Reshaping a nanobody against a Rhizobium DUF982 protein

A leucine sits on a helix of the target, offering a greasy side chain a few positions from an aspartate and a glutamate. It belongs to a DUF982 domain-containing protein from Rhizobium, possibly shown here as just one domain, and the binder is a 124-residue nanobody. All structures and binding outcomes here are computer predictions, not measurements.

Target sequence: MFRYNSRDFQTVLLVFNGTTLKIRTLVDAAEALLSQWPDEDGEEYVVAVKKCLDAIMGVAPANQARQALVAAAKEAGMRVISLAHDAEAGLDHEQNAA

Starting nanobody: QVQLQESGGGLVQPGGSLRLSCAASGRTSSIKVMGWFRQAPGKGREFVASIIIVVGLTDYTDSVKGRFTISRDNAKNTMYLQMNNLKPEDTATYYCARISFRDLVSGDYDYAHWGQGTQVTVSS

In silico complex, binder last:
Amino acid sequence: MFRYNSRDFQTVLLVFNGTTLKIRTLVDAAEALLSQWPDEDGEEYVVAVKKCLDAIMGVAPANQARQALVAAAKEAGMRVISLAHDAEAGLDHEQNAA
Amino acid sequence: QVQLQESGGGLVQPGGSLRLSCAASGRTSSIKVMGWFRQAPGKGREFVASIIIVVGLTDYTDSVKGRFTISRDNAKNTMYLQMNNLKPEDTATYYCARISFRDLVSGDYDYAHWGQGTQVTVSS
């Protein structure tokens, strides 16, 4: 049905209402949007669902889907924290997305 | 706490058409993905079609592509399956379901919420 390719996806944490969602894959992103999203009536929300589904089907880049997810999260008032993969100096850092 | 009720089944000749309806009630705002499934006598329940409601993205099992169309009327919380050019092999009980996106990815529908089913019989 859906072709799903395992793709590295820089981890993002979405924080709202005392809940933290850890998003590591395209499927995590789509599931969060379709099952756990606090406000589903925004333009960026619809764009994010579309981009994530396109990326899962292999017709769009995973990074574009991640960018759309972050935009939808900001639209919904969530705090967005990006985690660095492959921190060569052993540094992990959390920061609020601007 | 979602209730699903199928209707529109019946007896039809090969080449004929039927339109199935699935009316949803209860906590319908929680419904994000819906599907149609069918079960022929002595067989397992198989996927027929799905719709991801917010973007209108549809998918179909290969044997029905070009003949069946899934659609939804958002104002009525009703999903439809238009079935054209029906064949004897389409004979089955048809079920609508509320499913999750993860169910679509895995193909495991153990946690789907099912309607009661409607019988479609295609026979001369």
């Amino acid at each position: 049905m859906f072709r799903y390719n395992s793709r590295d996806f820089q981890t993002v944490l979405l924080v709202f209402n005392g809940t933290t969602l850890k998003i590591r894959t395209l499927v995590d992103a789509a599931e969060a949007l379709l099952s756990q999203w606090p406000d589903e009536d925004g333009e960026e929300y619809v764009v994010a669902v579309k981009k994530c589904l396109d990326a899962i089907m292999g017709v769009a880049p995973a990074n574009q889907a991640r960018q759309a997810l972050v935009a939808a999260a900001k639209e919904a008032g969530m705090r967005v924290i990006s985690l660095a993969h492959d921190a060569e100096a052993g540094l992990d850092h959390e920061q609020n997305a601007a | 706490q979602v209730q699903l009720q199928e209707s529109g089944g019946g007896l039809v000749q090969p080449g004929g058409s039927l339109r199935l309806s699935c009316a949803a009630s209860g906590r319908t705002s929680s419904i994000k993905v819906m599907g149609w499934f069918r079960q022929a006598p002595g067989k397992g329940r198989e996927f027929v079609a799905s719709i991801i409601i917010v973007v209108g993205l549809t998918d179909y099992t290969d044997s029905v592509k070009g003949r069946f169309t899934i659609s939804r009327d958002n104002a009525k919380n009703t999903m439809y399956l238009q079935m054209n050019n029906l064949k004897p092999e389409d004979t089955a009980t048809y079920y609508c379901a509320r499913i999750s996106f993860r169910d679509l990815v895995s193909g495991d529908y153990d946690y789907a919420h099912w309607g009661q089913g409607t019988q479609v019989t295609v026979s001369s």

Numbering runs sequentially along each chain, not by an antibody scheme. That leucine is the target's Leu34, and the nanobody meets the surface around it with its binding loops, CDR1 to CDR3. In CDR1, Lys32 forms a salt bridge with target Glu40. In CDR2, Ile52, Val54, Val55 and Leu57 cover the target's Leu34 and a helix running through Tyr45, Val49, Lys50 and Leu53. In CDR3, Phe101 lies against target Phe2, Ala30, Leu34, Leu53 and Ile56, while Arg102 pairs with Asp28 and rests on Glu31, with a backbone hydrogen bond to it.

Every substitution is in the nanobody. Each variant is built on and compared with the template, the best design so far, which begins as the starting nanobody.

The first variant combines Ser50 to Gly and Asp59 to Ile in CDR2 with Phe101 to Tyr and Arg102 to Ile in CDR3. It is far less likely to bind, by the model, and has no reliable placement on the target. Positions 50 and 59 had no steady contacts to lose, whereas isoleucine cannot replace the arginine's salt bridge to target Asp28. That is a plausible cause, but the substitutions cannot be separated.

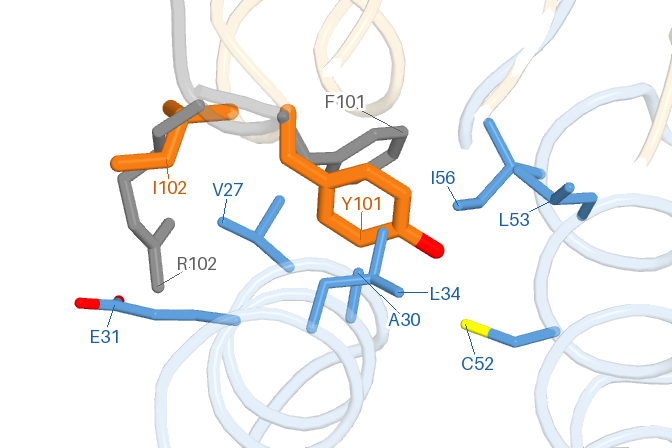
Phe101 to Tyr and Arg102 to Ile near target Glu31, Leu34 and Leu53, with old side chains gray, new ones orange and target residues blue. Each close-up shows one of several predicted models, with close polar atoms joined by dashes; some don't hold up in repeat predictions, and the text doesn't count them.

Asp59 to Val, alone, gives a predicted loss. The aspartate had no steady partner, and the valine reaches target Phe2. The added contact does not explain the result.

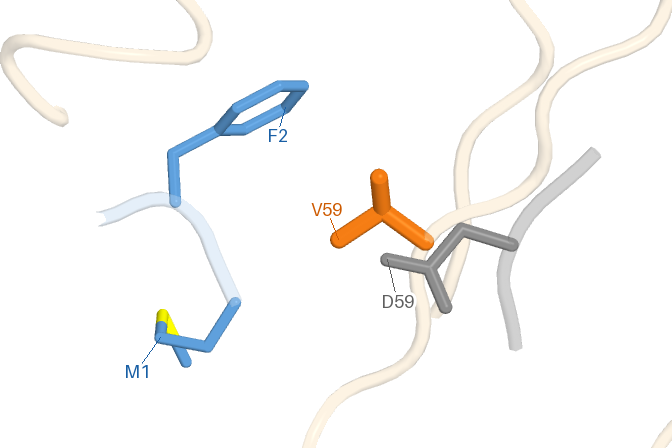
Asp59 to Val beside target Met1 and Phe2.

Next come Lys32 to Phe, Val54 to Tyr, Leu57 to Trp and Arg102 to Lys, across all three loops. The predicted loss is large, and the model cannot settle on a complex. Phenylalanine has no charge to offer target Glu40, and the bulky rings in CDR2 may crowd the helix that smaller side chains covered.

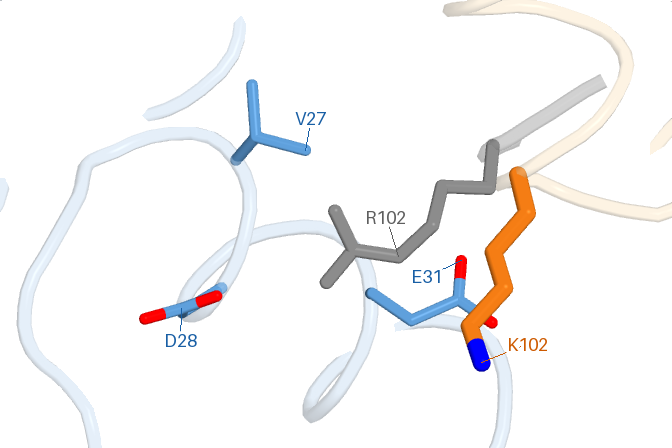
Arg102 to Lys near target Asp28 and Glu31, with the variant overlaid on the earlier pose.

With Leu57 to Asn in CDR2, the nanobody is less likely to bind, by the model. Leucine touched target Leu53 and Met57, and asparagine keeps only Leu53. A polar amide is probably a poorer match for these hydrophobic neighbours.

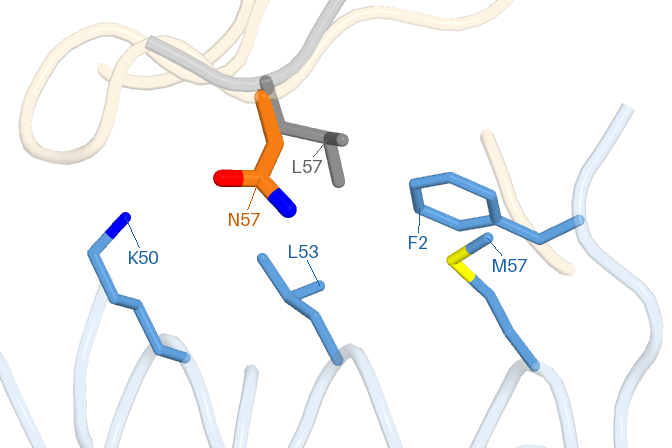
Leu57 to Asn near target Leu53 and Met57.

Arg102 to Tyr, on its own, brings a large predicted loss. No dependable pose remains. Tyrosine is neutral and cannot form the salt bridge with target Asp28, which suggests that the arginine's charge and flexible reach help anchor CDR3.

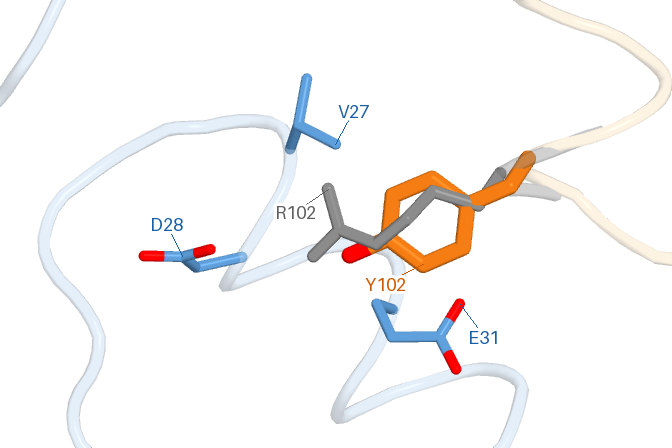
Arg102 to Tyr beside target Val27, Asp28 and Glu31.

Another variant joins Val33 to Ile in CDR1, Val55 to Leu and Gly56 to Ser in CDR2, and Phe101 to Tyr in CDR3. It is more likely to bind, by the model, and becomes the template. Ile33 reaches target Leu34, which valine did not steadily touch. Leu55 keeps target Val49 and Lys50, and Ser56, like the glycine, has no steady partner. Tyr101 trades target Phe2 for Val27 and adds a backbone hydrogen bond to Glu31. Meanwhile Ile52 lets go of target Leu53, and Leu57 loses Met57 and only grazes Leu53. The credit belongs to the set as a whole.

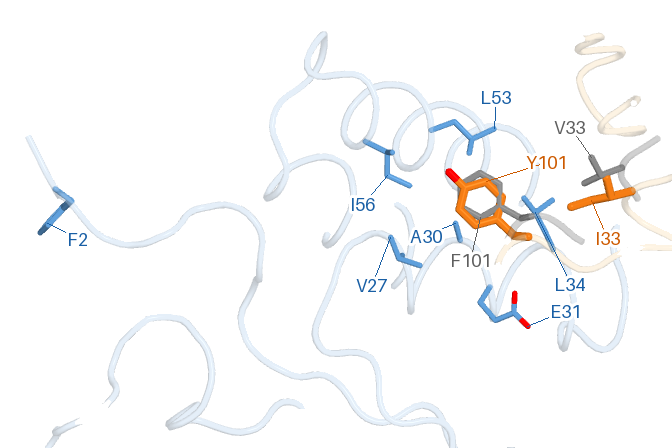
Phe101 to Tyr and Val33 to Ile near target Val27, Glu31 and Leu34.

Ile52 to Met and Leu57 to Ile in CDR2, with Tyr101 to Lys and Arg102 to Lys in CDR3, give a large predicted loss. The binder's position becomes uncertain. One likely difficulty is that Lys101 puts a charge where a ring lay among the target's Val27, Leu34, Leu53 and Ile56.

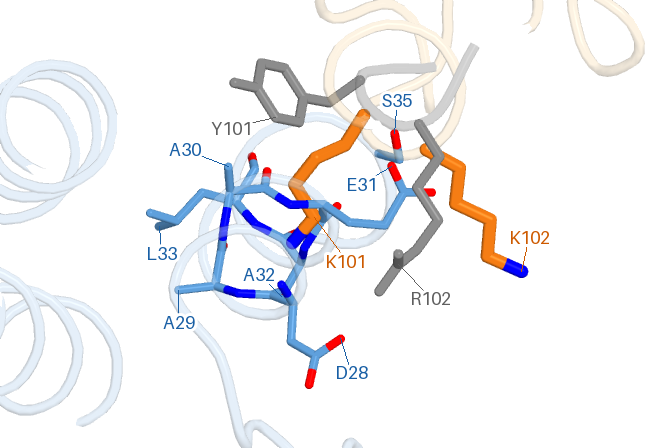
Tyr101 to Lys and Arg102 to Lys near target Asp28, Ala30 and Glu31, with the variant overlaid on the earlier pose.

Making Lys32 to Glu, Leu55 to Asp, Leu57 to Tyr and Arg102 to Asn together leaves the nanobody much less likely to bind, by the model. No trustworthy complex emerges. Glu32 would face target Glu40 with a like charge, Asp55 would bring charge to Val49, and Asn102 cannot form a salt bridge with Asp28. Any of these could contribute.

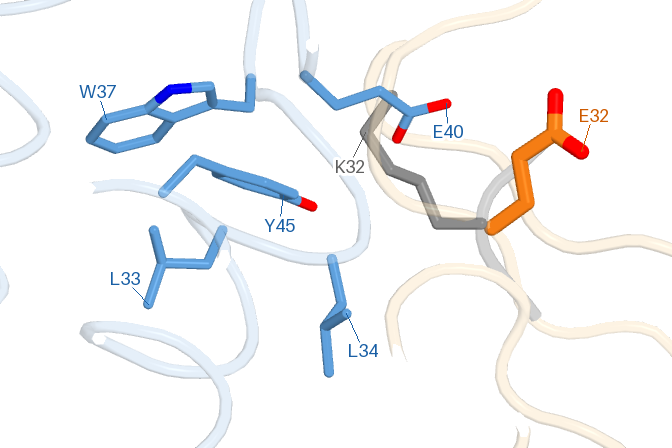
Lys32 to Glu near target Trp37 and Glu40, with the variant overlaid on the earlier pose.

The following variant carries Ile52 to Glu, Val54 to Pro and Leu55 to Val in CDR2, plus Arg102 to Asn. The model predicts a large loss and finds no convincing pose. Besides removing the arginine, this set puts an acid where isoleucine met target Leu34, and proline may distort the loop beside Tyr45 and Val49.

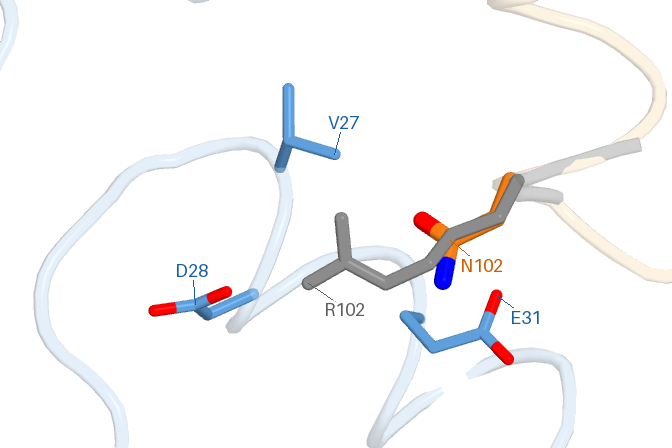
Arg102 to Asn near target Asp28 and Glu31, with the variant overlaid on the earlier pose.

Ile33 to Val, Ile52 to Arg, Ser100 to Tyr and Tyr101 to Phe, spread over the three loops, make binding far less likely, by the model. The docking is unresolved. Val33 and Phe101 both occur in the starting design, which does dock, so suspicion falls more on the charged Arg52 by target Leu34 and the bulky Tyr100, where serine only brushed Glu31 and Ser35.

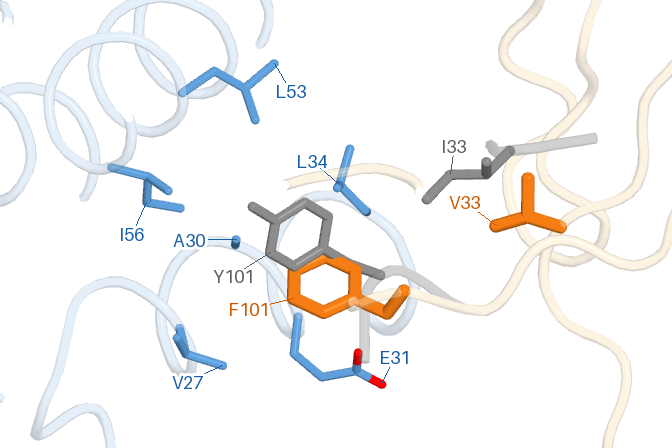
Tyr101 to Phe and Ile33 to Val near target Ala30, Leu34 and Leu53.

Arg102 to Tyr, now on the current template, is a large predicted loss. The pose is again undefined, so the revised contacts around target Leu34 apparently cannot make up for losing the arginine at Asp28 and Glu31.

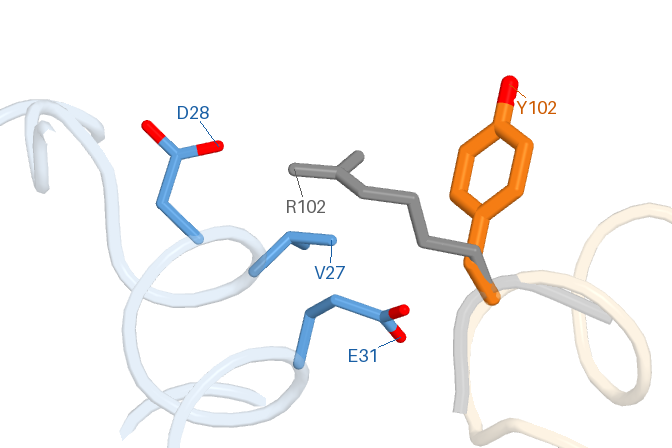
Arg102 to Tyr near target Asp28 and Glu31, with the variant overlaid on the earlier pose.

For Ser100 to Arg in CDR3, the prediction is a large loss. The model no longer places the binder with any certainty. A positive charge near target Glu31 looks attractive, but the small serine may occupy a spot with little room for anything longer.

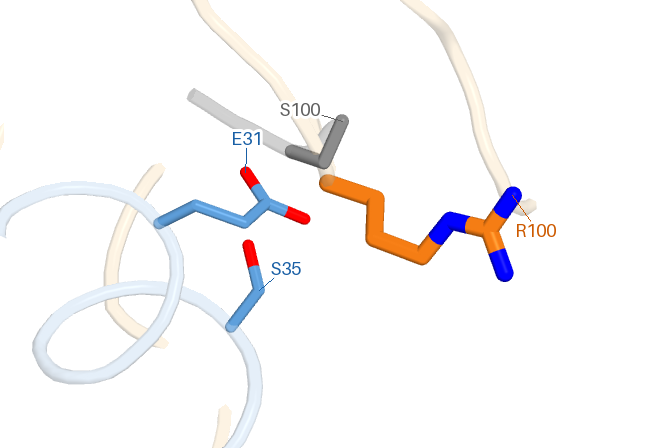
Ser100 to Arg near target Glu31 and Ser35, with the variant overlaid on the earlier pose.

Tyr111 to Lys, later in CDR3, yields a predicted gain and is carried into the template. Neither side chain has a steady target contact, although Tyr101 gains a backbone hydrogen bond to target Ser35. The effect may be indirect, through loop shape or overall charge near an acidic site.

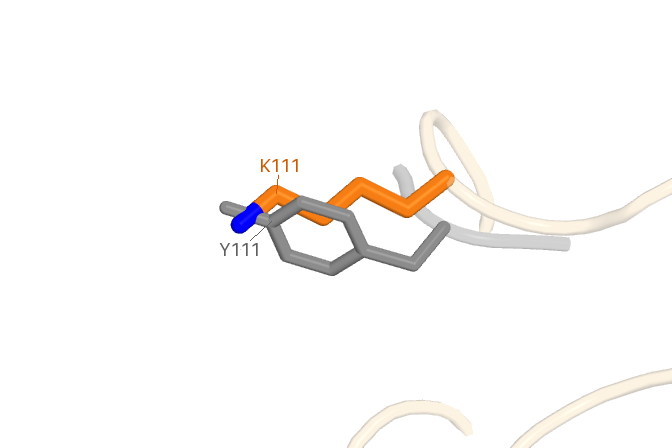
Tyr111 to Lys, with no target residue close enough to draw.

Leu55 to Ile in CDR2 makes the design less likely to bind, by the model. Leucine met target Val49 and Lys50, while its isomer keeps only Val49. Exact shape seems to matter, although branching near the backbone cannot be the whole explanation, since the original valine touched both.

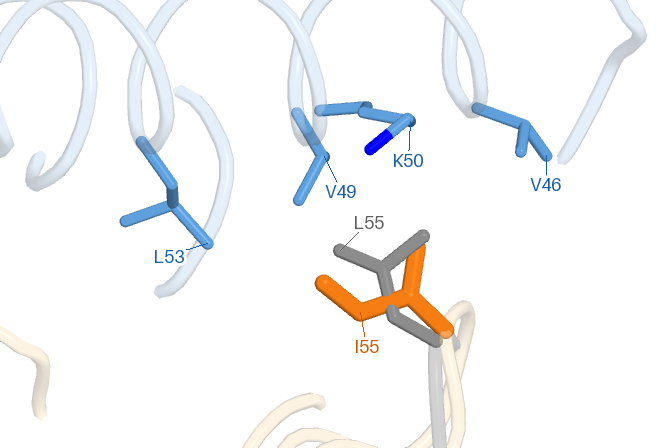
Leu55 to Ile near target Val49 and Lys50.

Val54 to Ile in CDR2 is then combined with Ser100 to Lys, Tyr101 to Phe and Arg102 to Gly in CDR3, for a large predicted loss. Ile54 keeps target Tyr45 but exchanges Val49 for Val46, and Lys100 only skims Ser35. Phe101 retains the hydrophobic contacts and adds target Phe2, but the backbone hydrogen bonds to Glu31 and Ser35 disappear. Gly102 gives up Asp28 and scarcely reaches Glu31, while Ile33 and Ile52 both leave Leu34. The interface loosens too widely to blame one substitution.

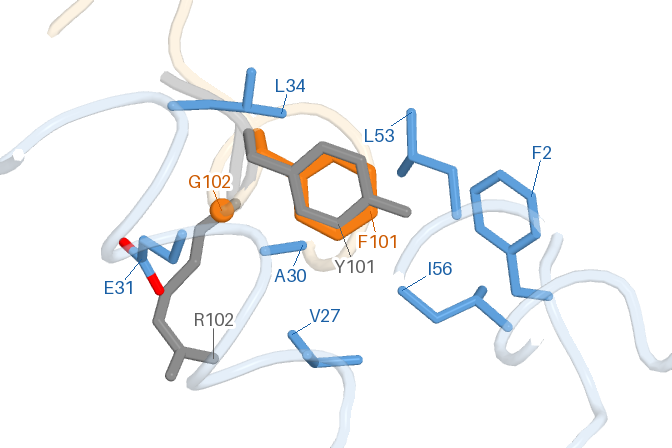
Tyr101 to Phe and Arg102 to Gly near target Phe2, Glu31 and Leu34.

With Lys32 to Arg in CDR1, binding is more likely, by the model, and the template takes this substitution. Lysine lay against target Leu34 and formed a salt bridge with Glu40. Arginine keeps both interactions, leans on Trp37 and hydrogen bonds to that residue's backbone. Its broad guanidinium group probably lets it serve the acid and the backbone at once.

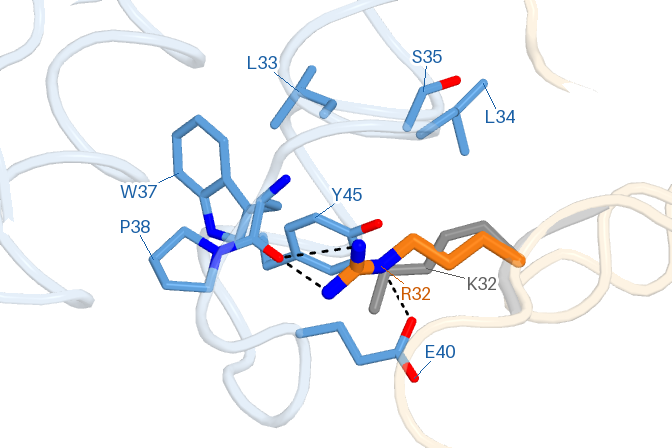
Lys32 to Arg among target Leu34, Trp37 and Glu40.

Ser100 to Lys, by itself, produces a large predicted loss. Serine's light touch on target Glu31 and Ser35 is gone, and lysine finds no steady partner. Arg32 also stops resting on target Trp37, and Tyr101 loses its hydrogen bond to Ser35. As with arginine and perhaps tyrosine here, a larger side chain appears to unsettle the fit.

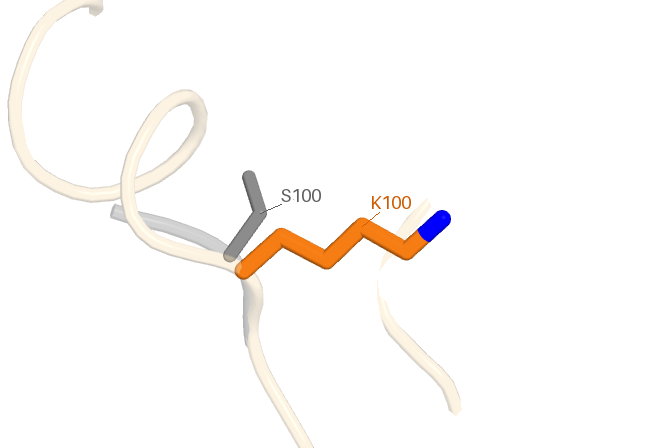
Ser100 to Lys, with the old binder overlaid on the new pose and no target residue close enough to draw.

Ile33 to Thr in CDR1 is far less likely to bind, by the model. The smaller, polar threonine hardly reaches target Leu34, and Tyr101 loses its hydrogen bond to Ser35. Arg102 picks up target Val27, apparently without compensating. This supports a role for isoleucine's hydrophobic bulk against Leu34.

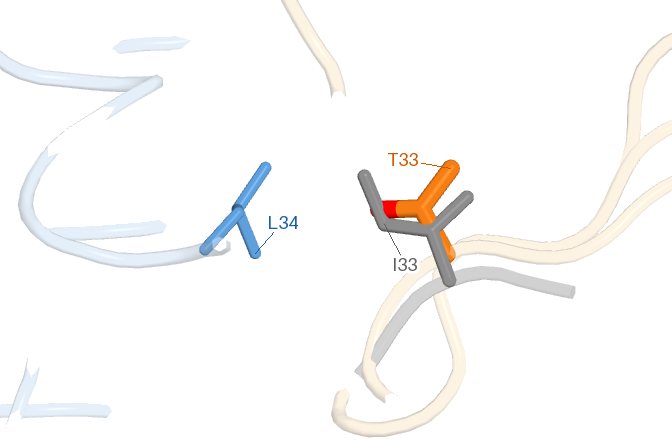
Ile33 to Thr beside target Leu34.

The best design overall is the template carrying Lys32 to Arg, Val33 to Ile, Val55 to Leu, Gly56 to Ser, Phe101 to Tyr and Tyr111 to Lys. It is far more likely to bind than the starting nanobody, by the model, and its interface is predicted with confidence.

Final nanobody: QVQLQESGGGLVQPGGSLRLSCAASGRTSSIRIMGWFRQAPGKGREFVASIIIVLSLTDYTDSVKGRFTISRDNAKNTMYLQMNNLKPEDTATYYCARISYRDLVSGDYDKAHWGQGTQVTVSS

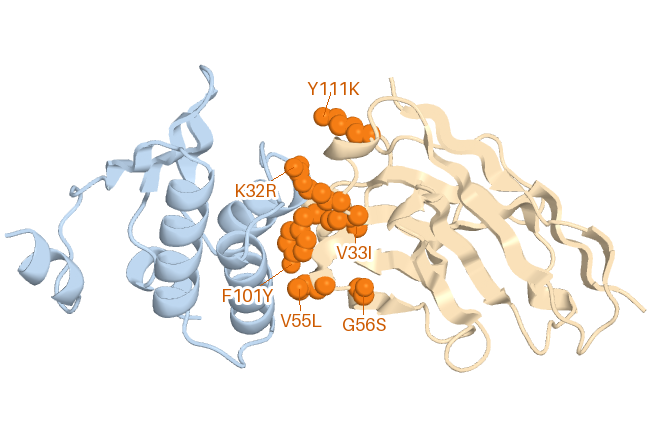
The final complex, with the target pale blue, the binder pale orange and side chains that differ from the start as orange spheres.

On this target, the predictions favor a hydrophobic centre flanked by positive charges. The binder's Ile33 and Ile52 cover target Leu34, while Val54 and Leu55 follow the helix at Tyr45, Val49 and Lys50. An aromatic ring at binder position 101, tyrosine in the best design, spans target Val27, Ala30, Leu34, Leu53 and Ile56. On the flanks, Arg102 meets target Asp28 and Glu31, and Arg32 meets Trp37 and Glu40. Lys111 is favored despite making no steady contact.

The predictions argue against tyrosine at binder position 102, long side chains at 100, threonine at 33 and isoleucine at 55, and, on the starting template, asparagine at 57 and valine at 59. Other replacements for Arg102 and charges in the hydrophobic centre also look unfavorable, though they appear only in combination with other substitutions.